A phenylalanine set in a glycine-rich loop was the most distinctive residue of our site, on a BrnT family toxin from Gemmatimonadota. Beside that loop ran strands carrying a tyrosine, a histidine and a glutamate.

This was the target sequence: MSRVFVDDDLLTWEAYASGGKFGGAERPKIIFHCLSDAQRRARFVTHESDEADAEELVHEVPEERLKAMLADSRELD

And this was the starting binder, a nanobody of 115 residues: QVQLVESGGALVQPGGSLRLSCAASGFTLRDYLTRWYRQAPGKEREWVAGMGPGDGRTSYEDSVKGRFTISRDDARNTVYLQMNSLKPEDTAVYYCNVVGDHEYWGQGTQVTVSS

Backbone model:
Amino acid sequence: MSRVFVDDDLLTWEAYASGGKFGGAERPKIIFHCLSDAQRRARFVTHESDEADAEELVHEVPEERLKAMLADSRELD
Amino acid sequence: QVQLVESGGALVQPGGSLRLSCAASGFTLRDYLTRWYRQAPGKEREWVAGMGPGDGRTSYEDSVKGRFTISRDDARNTVYLQMNSLKPEDTAVYYCNVVGDHEYWGQGTQVTVSS
């Protein structure tokens, strides 16, 4: 599922895990998209954990960790 | 294999309605952000509407609010754009977009609003 948080610039984001369900054996990504400015490109970080761990992490980590991940994120292709 | 196929584009008079469909295969549409974009001739592709993963928070570009509705049929693995009160400025190729491990795009469906 997804988690909503506000970054330090007061933009609202939604984060969720995306795994290899799209036919690839790629490592899980945590996807961020901006709810307060839908024109922004989606962003991602790649996570070492498997998809189940990435989903649990998104729901369990302190909000400060999500903000840090967002700060290190890259635009999704 | 991931595939998105849009359909439902047509020529329609101002004030008319259309429903666009985007049938997805190779993944479960409900788990991901889905969006509709459009591109008019000579313009950049612009976001129109979006639906979040799960129970799906919807959002709309200001010029279509109240006229367009995004929805999803999980049983058919299909996302829709209901377009009402169409105007000539809605004329564009409409694209389905899914945000998974990459951004995926359909080939588009042409909507033309003209008298």
């Amino acid at each position: 599922m997804s988690r909503v948080f506000v970054d330090d610039d007061l933009l609202t984001w939604e984060a969720y895990a995306s795994g290899g369900k799209f036919g690839g054996a790629e490592r899980p990504k945590i996807i961020f998209h901006c709810l307060s400015d839908a024109q922004r490109r989606a962003r991602f970080v790649t996570h070492e954990s498997d998809e189940a761990d990435a989903e649990e992490l998104v729901h369990e980590v302190p909000e400060e960790r999500l903000k840090a991940m967002l700060a290190d994120s890259r635009e999704l292709d | 294999q991931v595939q998105l196929v849009e359909s439902g584009g047509a020529l329609v008079q101002p004030g008319g309605s259309l429903r666009l469909s985007c049938a997805a295969s190779g993944f479960t549409l409900r788990d991901y952000l889905t969006r509709w974009y459009r591109q008019a001739p000579g313009k950049e592709r612009e976001w129109v509407a979006g639906m979040g993963p799960g129970d799906g928070r919807t959002s709309y570009e200001d010029s279509v609010k109240g006229r367009f509705t995004i929805s999803r049929d999980d049983a058919r693995n299909t996302v829709y754009l209901q377009m009402n009160s169409l105007k000539p400025e809605d004329t564009a190729v409409y694209y389905c977009n899914v945000v998974g491990d990459h951004e995926y795009w359909g080939q588009g469906t042409q909507v033309t609003v003209s008298s």

Every structure I describe was computed, and every effect rests on a prediction of the interface rather than a measurement. Numbering runs sequentially along each chain, not by an antibody scheme. Each step began from the best design so far, which I'll call the parent sequence.

In the starting model, the binder's Val2, Phe27, Tyr32, Asp101 and Tyr104 gathered around that phenylalanine, target Phe22. Nearby, CDR1 and CDR3 made backbone hydrogen bonds to the target's strands.

In the first step, introducing Leu33 to Val into the binder's CDR1 lowered its predicted affinity. The leucine had made a backbone hydrogen bond to target Tyr16 and rested against Tyr16 and His33. The shorter, branched valine may have covered those rings less well, but the variant could not be placed reliably, and we kept the parent sequence.

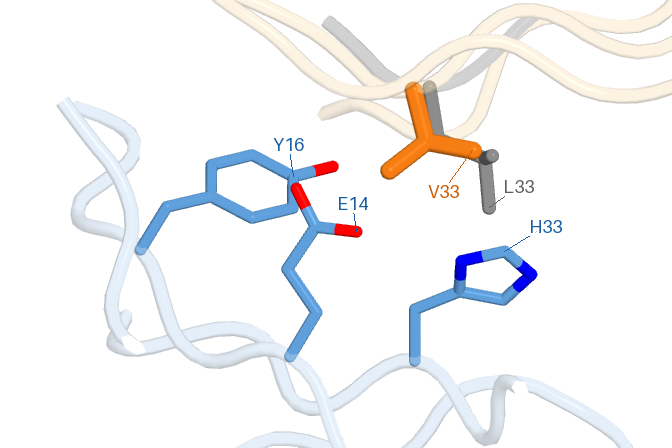
Leu33 to Val, with the old side chain in gray, the new one in orange, and target Glu14, Tyr16 and His33 in blue. Only one of the repeated predictions is pictured each time, with dashes for its possible hydrogen bonds; the text goes by what most predictions agree on, which may be fewer bonds.

When the neighboring substitution, Tyr32 to Trp, was made, binding was expected to be far poorer. The tyrosine had lain against target Ser18 and Phe22, where strand gives way to loop. No convincing complex emerged with tryptophan, perhaps because its double ring was too broad for that corner.

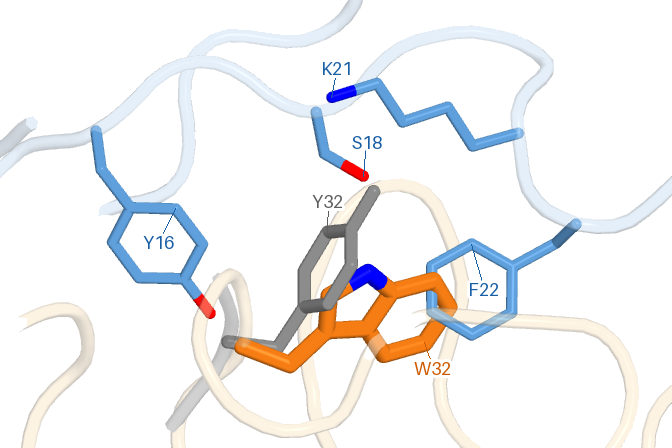
Tyr32 to Trp, laid onto the parent's pose, near target Tyr16, Ser18, Lys21 and Phe22.

Pairing Leu33 to Val with Gly100 to Met likely disfavored complex formation, and strongly. In CDR3, Gly100 had only grazed target Ser18, Phe22, Ile31 and Leu76. A methionine might have crowded that space, but the variant's placement was uncertain, and it also altered the residue facing target Tyr16 and His33.

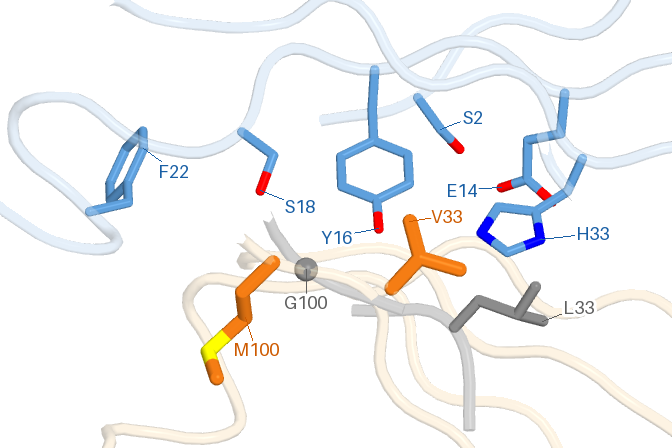
Leu33 to Val and Gly100 to Met, with target Tyr16, Ser18, Phe22 and His33.

According to the prediction, the variant with Leu33 to Met and Asp101 to Leu bound far worse than the parent sequence. Asp101, in CDR3, had made backbone hydrogen bonds to target Ser18 and Lys29 and touched Phe22. Leucine removed a negative charge close to target Glu26, which sounds attractive, yet no dependable arrangement appeared. I can't divide the blame between the two substitutions.

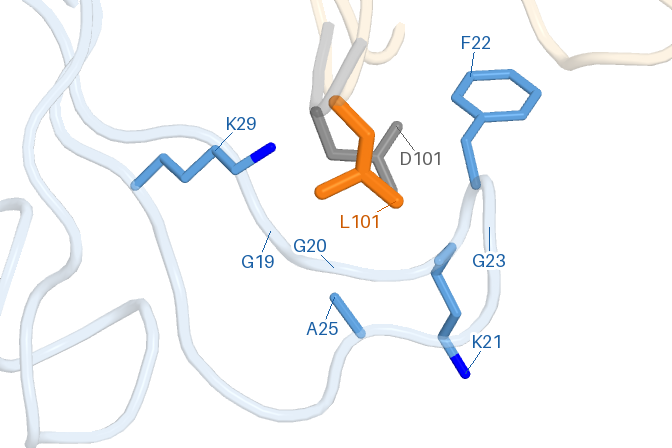
Asp101 to Leu, with the target loop from Gly19 to Gly23 and Lys29.

Introducing Gly52 to Tyr in CDR2 and Glu103 to Tyr in CDR3 sharply lowered the modelled affinity. Gly52 had just brushed target Glu14, while Glu103 had leaned on target Leu76. With both rings added, the binder had no clear position on the target, and bulk at either site could have been responsible.

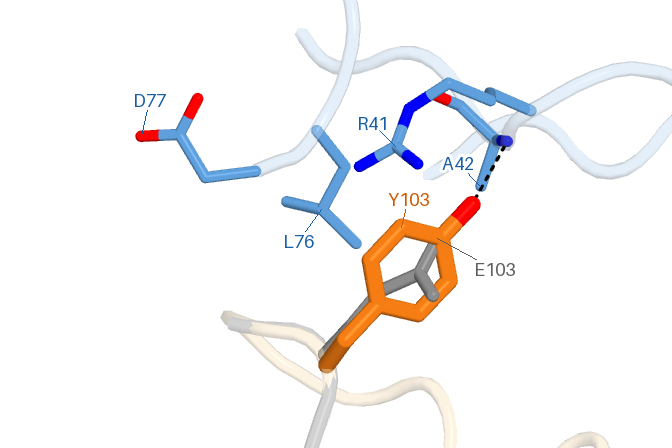
Glu103 to Tyr, with target Arg41, Ala42, Leu76 and Asp77.

With Leu33 to Tyr and Asp101 to Trp, binding was likely to be much poorer. The original residues had both made backbone hydrogen bonds, Leu33 to target Tyr16 and Asp101 to target Ser18 and Lys29. Large aromatics may have prevented so close an approach, though there was no trustworthy structure in which to check.

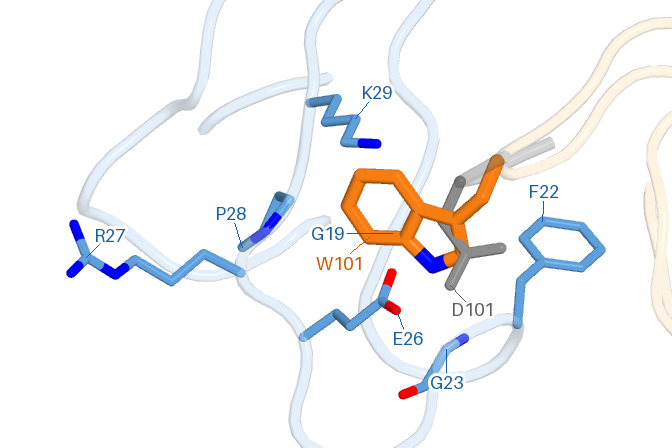
Asp101 to Trp, with target Phe22, Glu26, Arg27 and Lys29.

Gly100 to Val, made alone, was predicted to disfavor complex formation heavily. The glycine's light contacts around target Ser18 and Phe22 gave way to a poorly defined complex. My inference is that this position, between the backbone hydrogen bonds of binder Val99 and Asp101, needed glycine's small size or its conformational freedom.

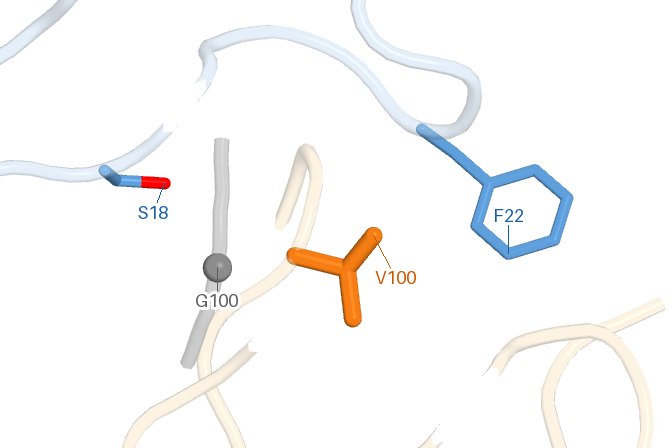
Gly100 to Val, with target Ser18 and Phe22.

In the next prediction, the Phe27 to Leu variant bound worse than the parent sequence. This CDR1 phenylalanine had met target Phe22, one aromatic residue against another. Leucine kept the hydrophobic character but gave no secure placement, which suggests that the ring's shape or reach mattered.

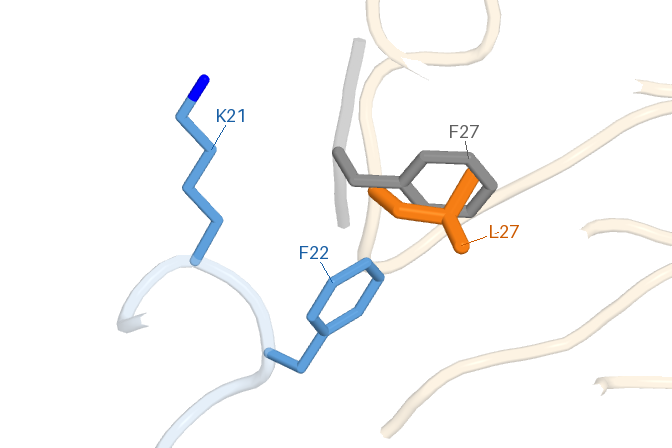
Phe27 to Leu, with target Lys21 and Phe22.

Putting Tyr32 to Lys and Leu33 to Lys into the binder greatly reduced its computed affinity. Between them, the old residues had covered target Tyr16, Ser18, Phe22 and His33. The lysine variant found no clear fit, plausibly because burying charges against that largely aromatic surface was costly. Our parent sequence was still the starting design.

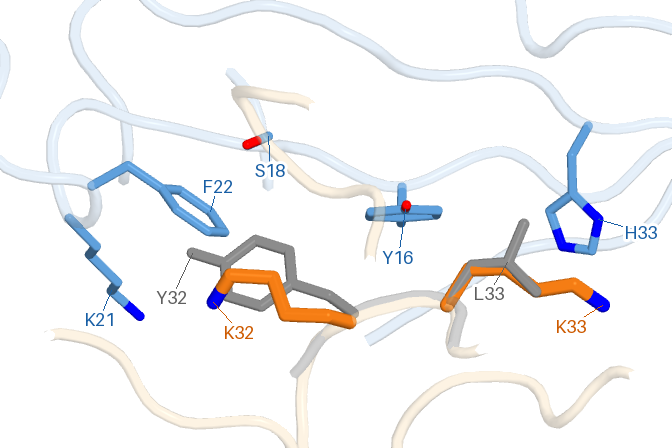
Tyr32 to Lys and Leu33 to Lys, laid onto the parent's pose, near target Tyr16, Ser18, Phe22 and His33.

When Gly52 to Ser was made, binding was expected to be better. Where glycine had scarcely reached target Glu14, serine formed a hydrogen bond to it, and binder Arg57 gained a salt bridge to the same glutamate. A small hydroxyl suits a carboxylate, and it may have helped organize CDR2 around that charge. This became the parent sequence.

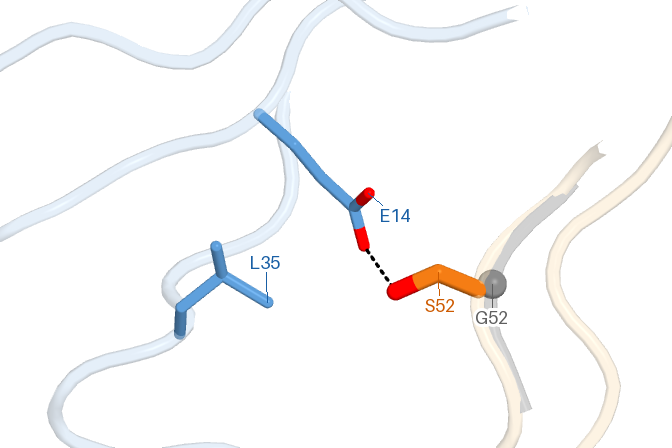
Gly52 to Ser, with target Glu14 and Leu35.

Tyr32 to Gly likely disfavored complex formation. The tyrosine's packing against target Ser18 and Phe22 disappeared, leaving only a faint touch on Tyr16. Binder Tyr104 also lost target Phe22, and binder Trp47 lost target Gln39, so the ring seemed to support the interface beyond its own contacts. We kept the tyrosine.

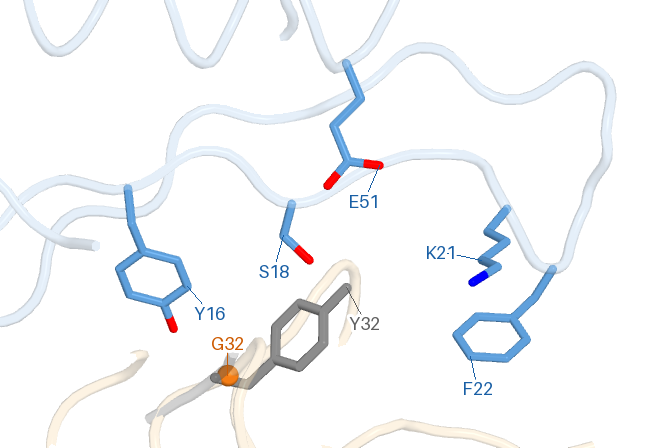
Tyr32 to Gly, with target Tyr16, Ser18, Phe22 and Glu51.

The prediction had the variant with Gly100 to Met and Asp101 to Lys binding far worse than the parent sequence. You might expect lysine to suit the nearby target Glu26, but target Lys29 was close too, and methionine added bulk where glycine had lain by Ser18 and Phe22. No reliable complex resulted, and the two effects could not be separated.

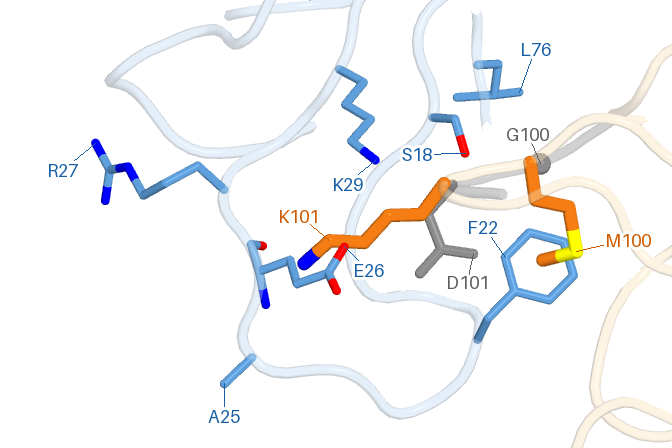
Gly100 to Met and Asp101 to Lys, laid onto the parent's pose, near target Ser18, Phe22, Glu26 and Lys29.

Introducing Leu33 to Val into the binder that now carried Ser52 raised its predicted affinity. Valine kept the backbone hydrogen bond to target Tyr16 and the packing against Tyr16 and His33, while binder Trp47 lost target Gln39. Those contacts don't explain the gain. Recall that this substitution had fared worse in our first step; perhaps Ser52 steadied the complex enough for valine to fit. We carried both forward.

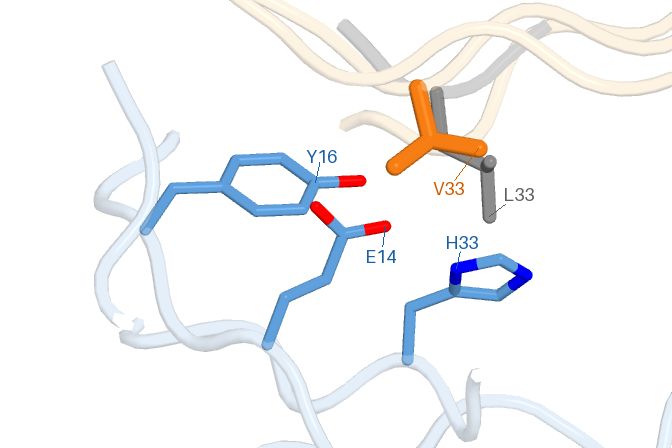
Leu33 to Val, with target Glu14, Tyr16 and His33.

With His102 to Glu in CDR3, binding was likely to be far poorer. Histidine had made only glancing contact with target Glu26, Lys29, Leu76 and Asp77, and glutamate merely skimmed Phe22 and Leu76. Next door, however, binder Glu103 lost a backbone-to-backbone hydrogen bond with target Asp77. An extra negative charge near acidic target residues may have displaced this stretch, and the parent sequence stood.

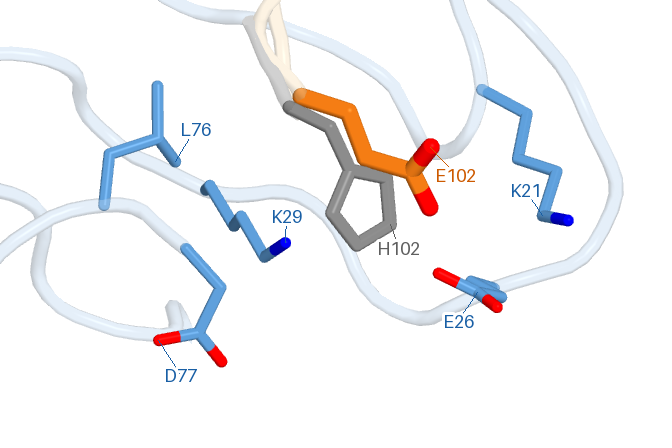
His102 to Glu, with target Glu26, Lys29, Leu76 and Asp77.

Asp31 to Pro in CDR1, together with Tyr104 to Val in CDR3, likely favored complex formation. Asp31 had formed a salt bridge with target Lys21 at the start, but by now it only brushed Tyr16; proline lightly touched Tyr16 and Ala17. Valine, like the tyrosine before it, sat against target Phe22.

The larger change came at binder Asp101, which traded its packing against target Phe22 for Gly20 and Lys21 and gained a hydrogen bond to the Lys21 backbone. Meanwhile, target Tyr16 lost its packing with binder Tyr32 and its backbone hydrogen bond with binder Val33. The binder seemed to have resettled toward the loop. Neither substitution could take the credit alone, and both entered the parent sequence.

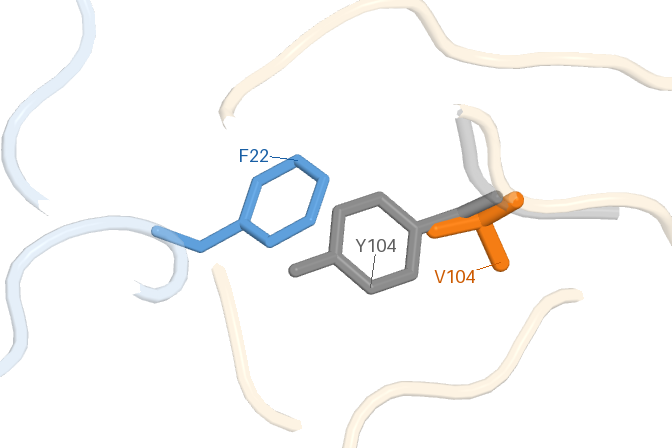
Tyr104 to Val, with target Phe22.

According to the prediction, the Arg57 to Asn variant bound much worse than the parent sequence. This CDR2 arginine had made a hydrogen bond to target Ser2 as well as the salt bridge with Glu14. Asparagine has neither the charge nor the reach, which may be why the variant had no well-defined position.

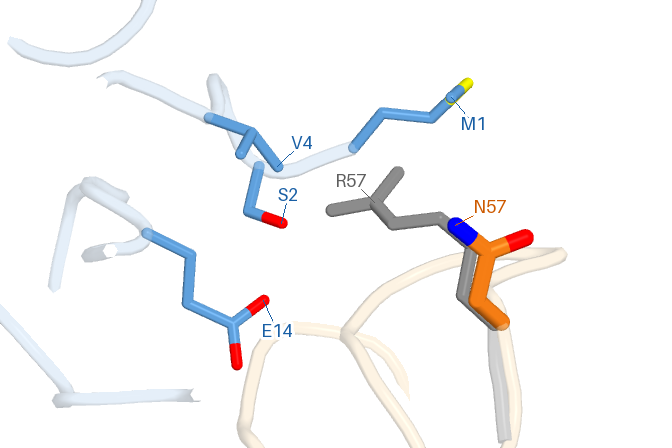
Arg57 to Asn, laid onto the parent's pose, near target Met1, Ser2, Val4 and Glu14.

Introducing Tyr32 to Leu lowered the binder's expected affinity steeply. The tyrosine had still been resting on target Ser18 and Phe22, and leucine yielded no credible complex. Since tryptophan and glycine had also fared worse, I infer that this spot suited a flat ring of about tyrosine's size.

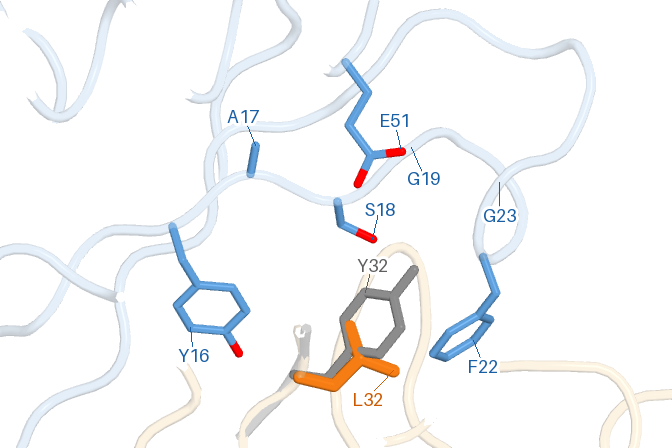
Tyr32 to Leu, laid onto the parent's pose, near target Tyr16, Ser18, Phe22 and Glu51.

When Ser52 to Tyr was made, binding was predicted to be far poorer. Serine had been hydrogen-bonded to target Glu14, whereas the tyrosine variant could not be positioned with any assurance. Tyrosine also offers a hydroxyl, but at the end of a ring that was probably too large here. We kept the serine.

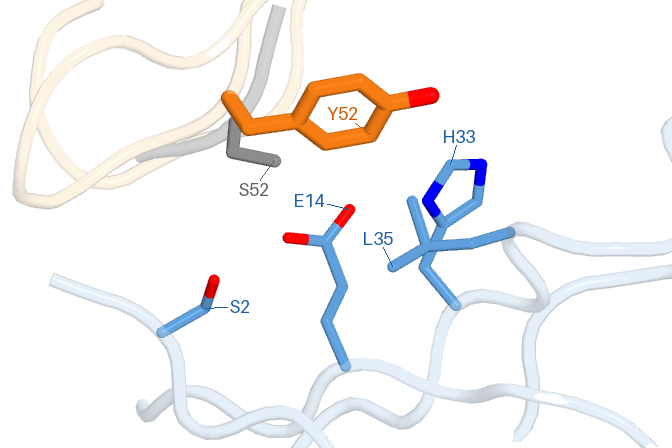
Ser52 to Tyr, laid onto the parent's pose, near target Ser2, Glu14, His33 and Leu35.

The best design overall therefore carried Asp31 to Pro, Leu33 to Val, Gly52 to Ser and Tyr104 to Val. It was predicted to bind far better than the starting design, although confidence in its modelled interface was only moderate.

This was its sequence: QVQLVESGGALVQPGGSLRLSCAASGFTLRPYVTRWYRQAPGKEREWVAGMSPGDGRTSYEDSVKGRFTISRDDARNTVYLQMNSLKPEDTAVYYCNVVGDHEVWGQGTQVTVSS

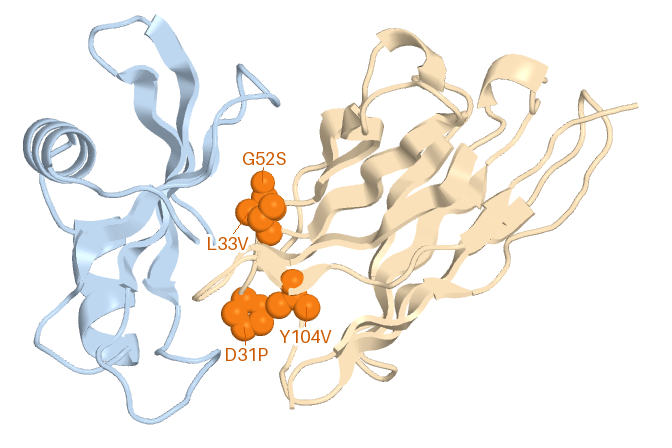
The whole final complex, with the target in pale blue, the binder in pale orange, and the side chains that differ from the start as orange spheres.

So what did this target want from a binder? Around target Phe22, the predictions favored a hydrophobic surround, with aromatic rings at binder Phe27 and Tyr32, while valine served at 104 when paired with Pro31. At target Glu14, they favored a small hydrogen-bond donor, Ser52, alongside a long positive side chain, Arg57. Over target Tyr16 and His33, they favored a modest aliphatic residue at 33, with valine preferred only once Ser52 was present.

In CDR3, they favored keeping Gly100 and Asp101, the latter hydrogen-bonded to target Ser18 and the backbone of the Phe22 loop. The backbone links from binder Val99 to target Tyr16 and from binder Glu103 to target Asp77 completed that surface. The predictions argued against bulk at 52 or 100, a negative charge at 102, and replacing Phe27, Tyr32 or Arg57. Replacing Asp101 also looked risky, though it was only ever changed alongside another residue.